Student: The target is a peptidase M23 domain-containing protein from Corynebacterium.

Target sequence: MRWLIPLTVFLLCVTPAHAYVSPTGTVHVLRAFDRPEHDWLPGHRGVDLSLPVGGQVVAAGPGVVAFAGVVAGTPTVSVDHADGVRTTYQPVHARVSRGDEVREGQMLGVLGHPVDGYPGLHWGARRGQADYLNPLSLLDAPVIRLKPNP

Starting minibinder: SEEERRMRQDAMEFYTDIALDDPNRNVREELEKMKKEGPPPGMSKEQWEEFLKDFEEMAKMYEEELKQQ

Tutor: All structures and changes in binding here are predicted, not measured.

Student: What happens on mutating the binder's phenylalanine 14 to isoleucine?

Tutor: Phe14 lies against target Asp39, Trp40 and Arg45. The mutation is disfavored by the calculation. The binder cannot be placed reliably, so contacts offer no explanation.

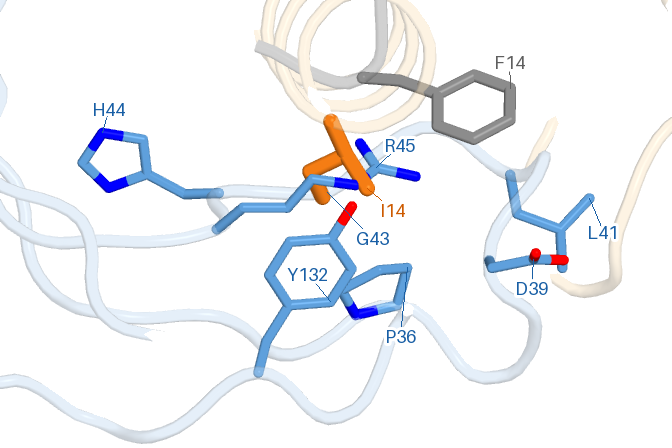
Phenylalanine 14 (old, gray) to isoleucine (new, orange), overlaid on the earlier pose near target Asp39 and Arg45 (blue). Here and below, any dashes link polar atoms that lie close in one sampled model; only those that persist from model to model count as bonds in the text.

Student: And tyrosine 62 to phenylalanine?

Tutor: Tyr62, on the third helix, touches target Val71 and Ala72. The predicted effect is negative, and the pose is again too uncertain to interpret.

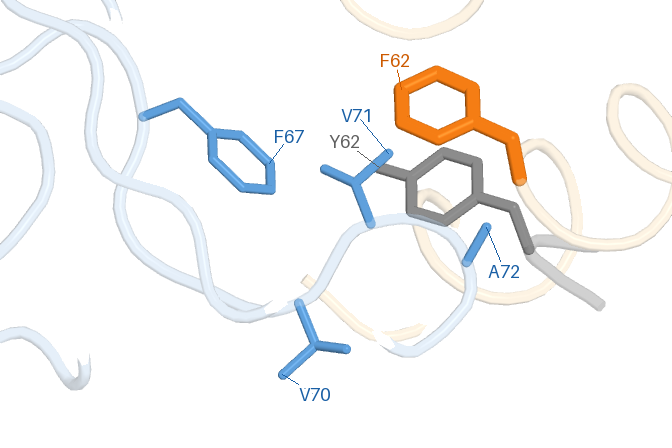
Tyrosine 62 to phenylalanine, beside target Phe67, Val70, Val71 and Ala72.

Student: What about arginine 5 to lysine, arginine 8 to serine and leucine 20 to isoleucine together?

Tutor: Both arginines touch target Asp116, Arg8 through a salt bridge, while Leu20 meets target Phe67 and Arg86. This is a predicted loss, with no dependable pose. Losing the salt bridge may matter, but no mutation is isolated.

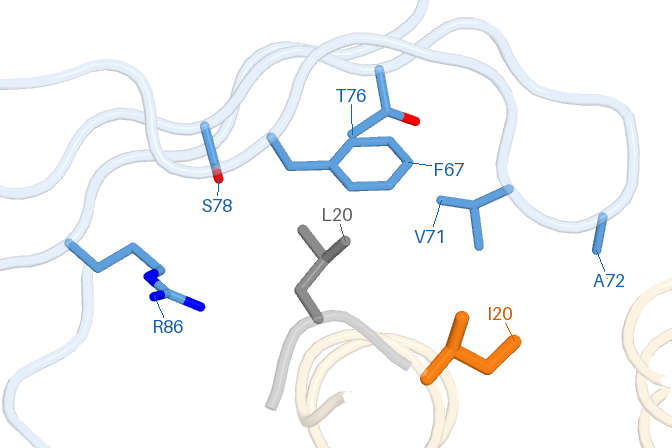
Leucine 20 to isoleucine, overlaid on the earlier pose near target Phe67 and Arg86.

Student: Tryptophan 48 to phenylalanine?

Tutor: Trp48 rests on target Trp40 and Leu41. The predicted effect is neutral, so the starting design remains our reference, the best so far. Phe48 makes no lasting contact and binder Arg8 loses its salt bridge, suggesting neither interaction is indispensable here.

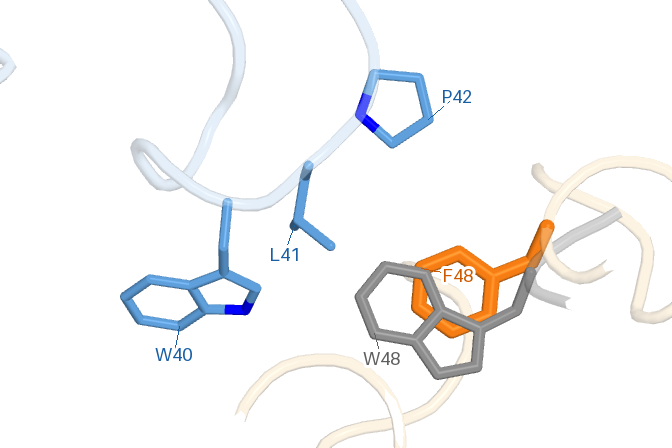
Tryptophan 48 to phenylalanine, near target Trp40, Leu41 and Pro42.

Student: How about arginine 6 to histidine, aspartate 10 to serine and methionine 61 to glutamine?

Tutor: Arg6 touches target Tyr118 and the like-charged Arg31. Asp10 pairs with that arginine and contacts target Pro42 and Gly43, while Met61 touches target Ala72. The design is favored by the calculation and becomes the reference. His6 hydrogen-bonds through backbone to target Tyr118, Ser10 retains Pro42 and Gly43, and Gln61 retains Ala72. Binder Glu13 gains a salt bridge to target Arg45. Less charge repulsion may help, though the credit is shared.

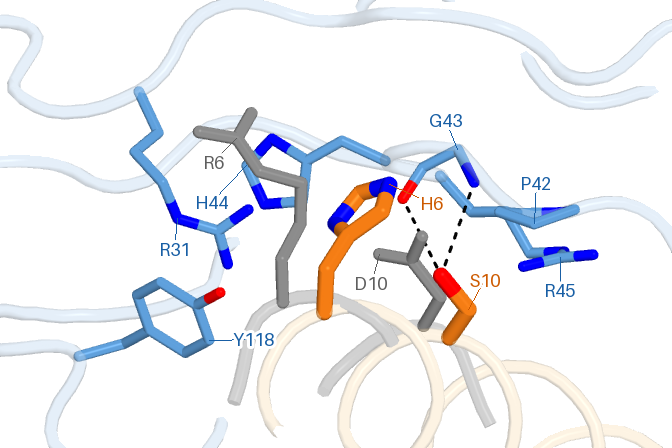
Aspartate 10 to serine and arginine 6 to histidine, near target Arg31, Pro42, Gly43 and Tyr118.

Student: Arginine 8 to tyrosine?

Tutor: Arg8 forms the salt bridge with target Asp116. The predicted loss is large, and no trustworthy pose emerges. Tyrosine cannot supply that charge, although the bridge seemed dispensable earlier, so ring shape may also matter.

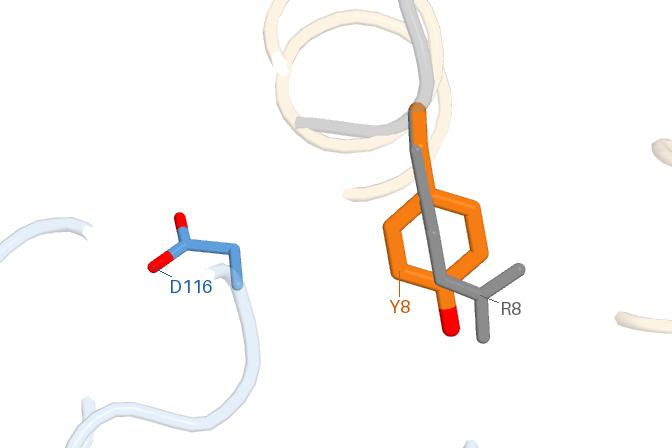
Arginine 8 to tyrosine, beside target Asp116.

Student: What does tyrosine 62 to phenylalanine do in this reference?

Tutor: Tyr62 still touches target Val71 and Ala72. This time there is a predicted gain, and the mutation is kept. Phe62 settles against target Phe67, Val70 and Val71, a nonpolar patch that plausibly suits a ring without a hydroxyl. Given the earlier loss, the benefit seems to depend on the rest of the binder.

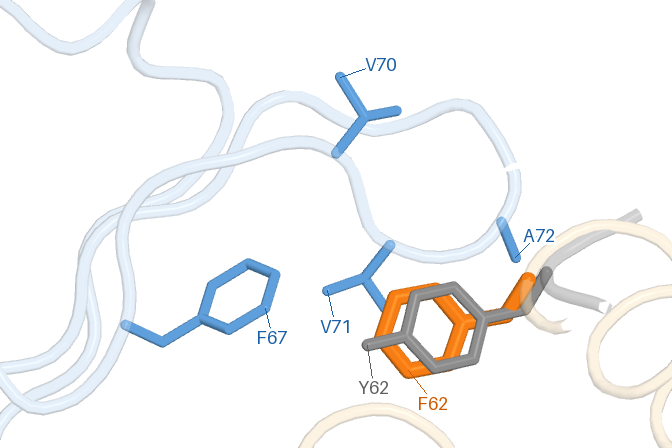
Tyrosine 62 to phenylalanine, with target Phe67, Val70, Val71 and Ala72.

Student: And phenylalanine 14 to isoleucine on that background?

Tutor: Phe14 now contacts target Asp39 and Trp40. The predicted effect is positive, giving a new reference. Ile14 sits against target Trp40 and Arg45. The branched chain may fit better, but evidently only alongside the intervening mutations.

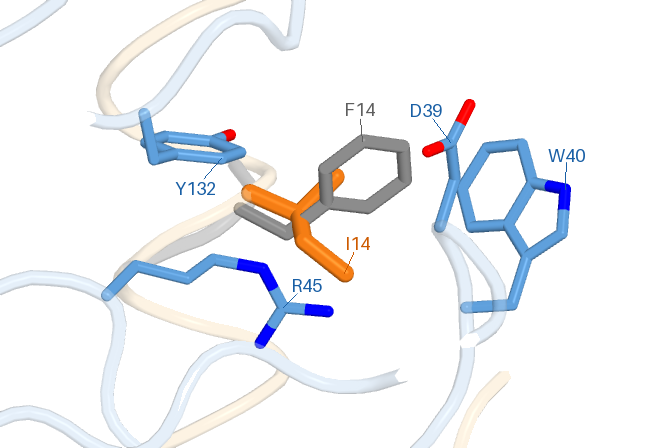
Phenylalanine 14 to isoleucine, near target Asp39, Trp40 and Arg45.

Student: Phenylalanine 51 to leucine?

Tutor: Phe51 leans on target Trp40. Predicted binding is essentially unchanged, and the reference stands. Leucine keeps the contact, so a nonaromatic hydrophobe seems sufficient.

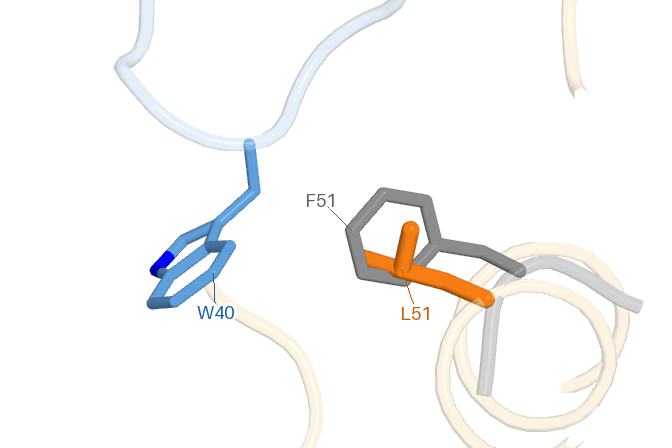
Phenylalanine 51 to leucine, beside target Trp40.

Student: What about glutamate 13 to aspartate, phenylalanine 62 to threonine and glutamate 65 to alanine?

Tutor: Glu13 touches target His44 and His122 and pairs with Arg45. Phe62 covers the nonpolar patch, and Glu65 hydrogen-bonds to the backbone of target Ala72 and Gly73. The calculation strongly disfavors this design. Asp13 keeps hydrogen bonds but loses the salt bridge, Thr62 only grazes target Ala72, and Ala65 loses contact. Shorter side chains probably fail to reach, though their separate costs are unknown.

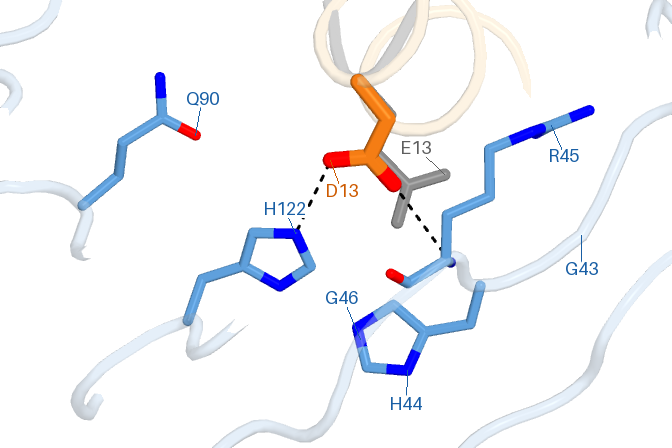
Glutamate 13 to aspartate, near target His44, Arg45 and His122.

Student: Glutamate 2 to tryptophan?

Tutor: Glu2 only brushes target Tyr118. There is no clear predicted gain or loss, so it is not adopted. Trp2 is similarly peripheral, which probably explains the indifference.

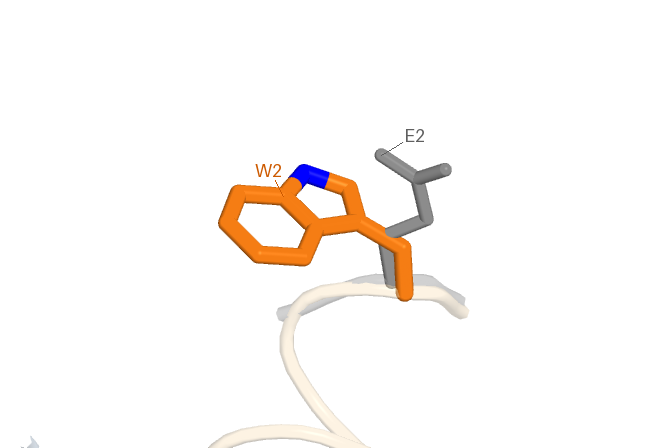
Glutamate 2 to tryptophan, with no target residue near enough to draw.

Student: Glutamate 65 to leucine?

Tutor: Besides its backbone hydrogen bonds, Glu65 rests on target Val70 and Ala72. The predicted effect is strongly negative. Leu65 retains only Val70, which binder Phe62 stops touching. Leucine's side chain cannot hydrogen-bond, so those bonds likely anchor this helix.

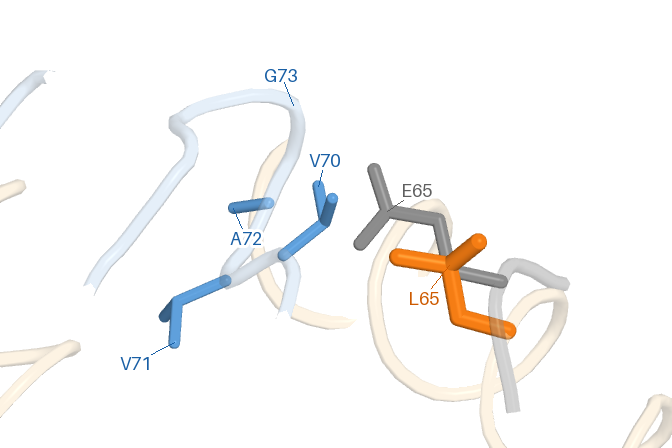
Glutamate 65 to leucine, beside target Val70, Ala72 and Gly73.

Student: Isoleucine 18 to tryptophan?

Tutor: Ile18 has no consistent target contact. The calculation favors the mutation, and it joins the reference. Trp18 just grazes target Trp40, and binder Met12 picks up target Val71. These small changes do not really explain the gain.

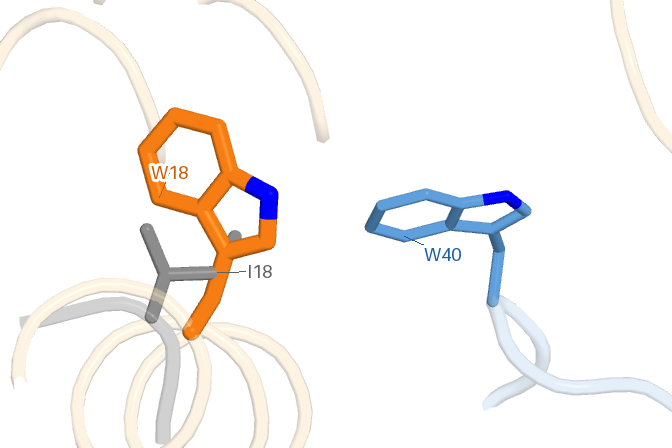
Isoleucine 18 to tryptophan, near target Trp40.

Student: Aspartate 17 to tryptophan?

Tutor: Asp17 forms a salt bridge with target Arg126 and a hydrogen bond with Tyr132. The predicted effect is about neutral, so Asp17 stays. Trp17 spreads over those residues and target Arg86, Thr88, Gly124 and Ala125. Broader packing may offset the lost polar bonds.

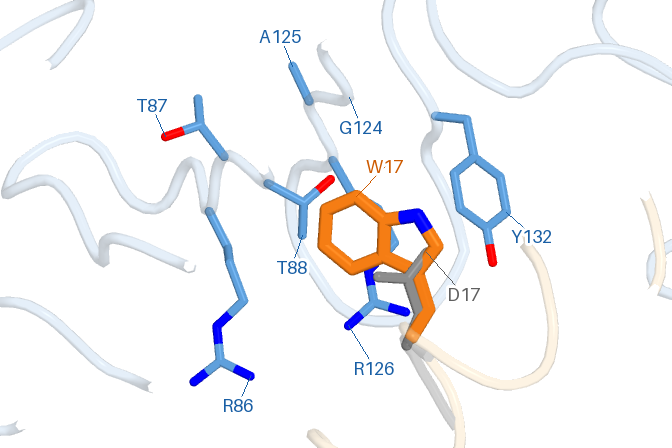
Aspartate 17 to tryptophan, near target Arg86, Thr88, Arg126 and Tyr132.

Student: And glutamine 9 to tryptophan, glutamate 13 to asparagine and aspartate 17 to phenylalanine?

Tutor: Gln9 hydrogen-bonds to target Arg31 and touches Tyr118, while Glu13 and Asp17 pair with target Arg45 and Arg126. The result is a large predicted loss. Trp9 meets target Val115, Tyr118 and His122, and Phe17 packs broadly, but the Arg31 bond and both salt bridges vanish. Since a ring was tolerated at 17, positions 9 and 13 are likelier causes, though neither is isolated.

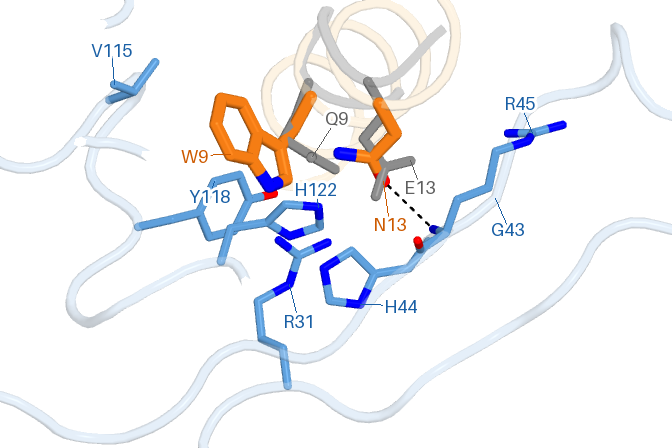
Glutamine 9 to tryptophan and glutamate 13 to asparagine, near target Arg31, Arg45, Tyr118 and His122.

Student: Tyrosine 15 to glutamine, phenylalanine 51 to tyrosine and glutamate 65 to valine?

Tutor: Tyr15 covers target Val71 and Ala72, Phe51 touches target Trp40, and Glu65 holds the backbone of target Ala72 and Gly73. This combination is heavily disfavored by the calculation. Tyr51 adds a hydrogen bond to Trp40's backbone, but Gln15 loses contact and Val65 scarcely reaches target Val70. That fits the earlier losses at 65, though removing Tyr15 may contribute.

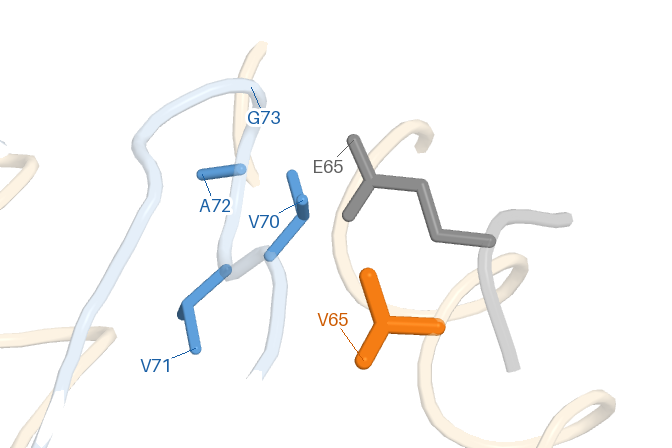
Glutamate 65 to valine, beside target Val70, Ala72 and Gly73.

Student: Glutamate 2 to tyrosine?

Tutor: Glu2 still only skims target Tyr118. The calculation shows no real preference, and the reference is retained. Tyr2 also makes marginal contact, so this position probably contributes little.

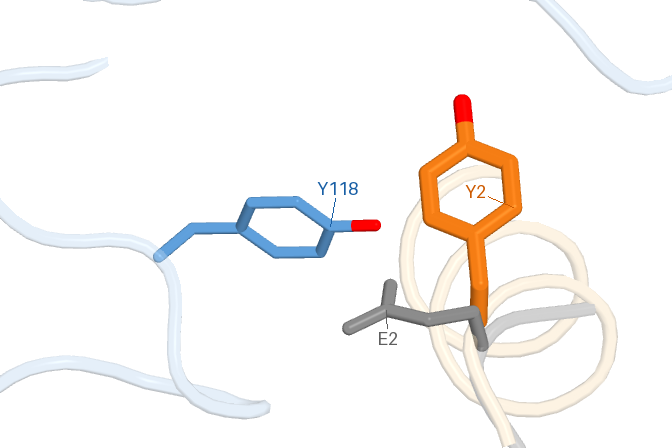
Glutamate 2 to tyrosine, near target Tyr118.

Student: Which design is best overall?

Tutor: The one carrying His6, Ser10, Ile14, Trp18, Gln61 and Phe62. Its modelled interface is confident, and the predicted gain over the start is large.

Final sequence: SEEERHMRQSAMEIYTDWALDDPNRNVREELEKMKKEGPPPGMSKEQWEEFLKDFEEMAKQFEEELKQQ

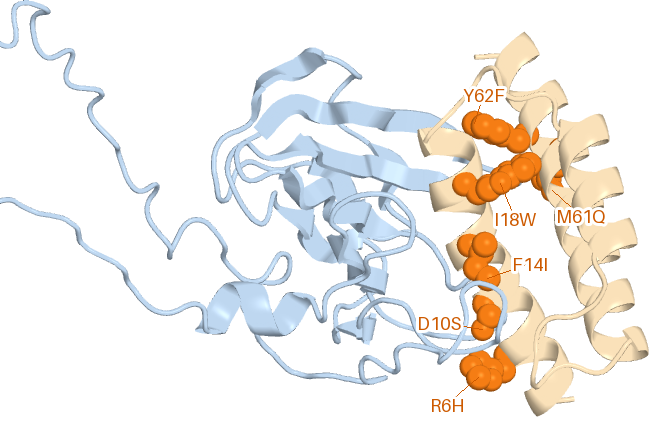
The final complex, with the target pale blue, the binder pale orange and side chains changed from the start as orange spheres.

Student: What does this target want from a binder?

Tutor: The predictions favor nonpolar cover for target Phe67, Val70, Val71 and Ala72, supplied by binder Met12, Tyr15, Leu20 and Phe62. Beside that patch, they favor glutamate at binder position 65 to hydrogen-bond with the target backbone. Target Trp40 suits hydrophobic neighbors such as binder Ile14 and phenylalanine or leucine at 51, and Trp18 is favored nearby for unclear reasons.

On the first helix, the best design pairs binder Arg8 with target Asp116, Gln9 with target Arg31 and Glu13 with target Arg45, with His6 and Ser10 against target Pro42 and Gly43. Position 17 accepts aspartate or tryptophan, and position 2 seems indifferent.

The predictions argue against a hydrophobe at 65, tyrosine at 8 and, less certainly, a shorter side chain at 13. They also caution against discarding a mutation for good, since Ile14 and Phe62 are favored only after other positions change.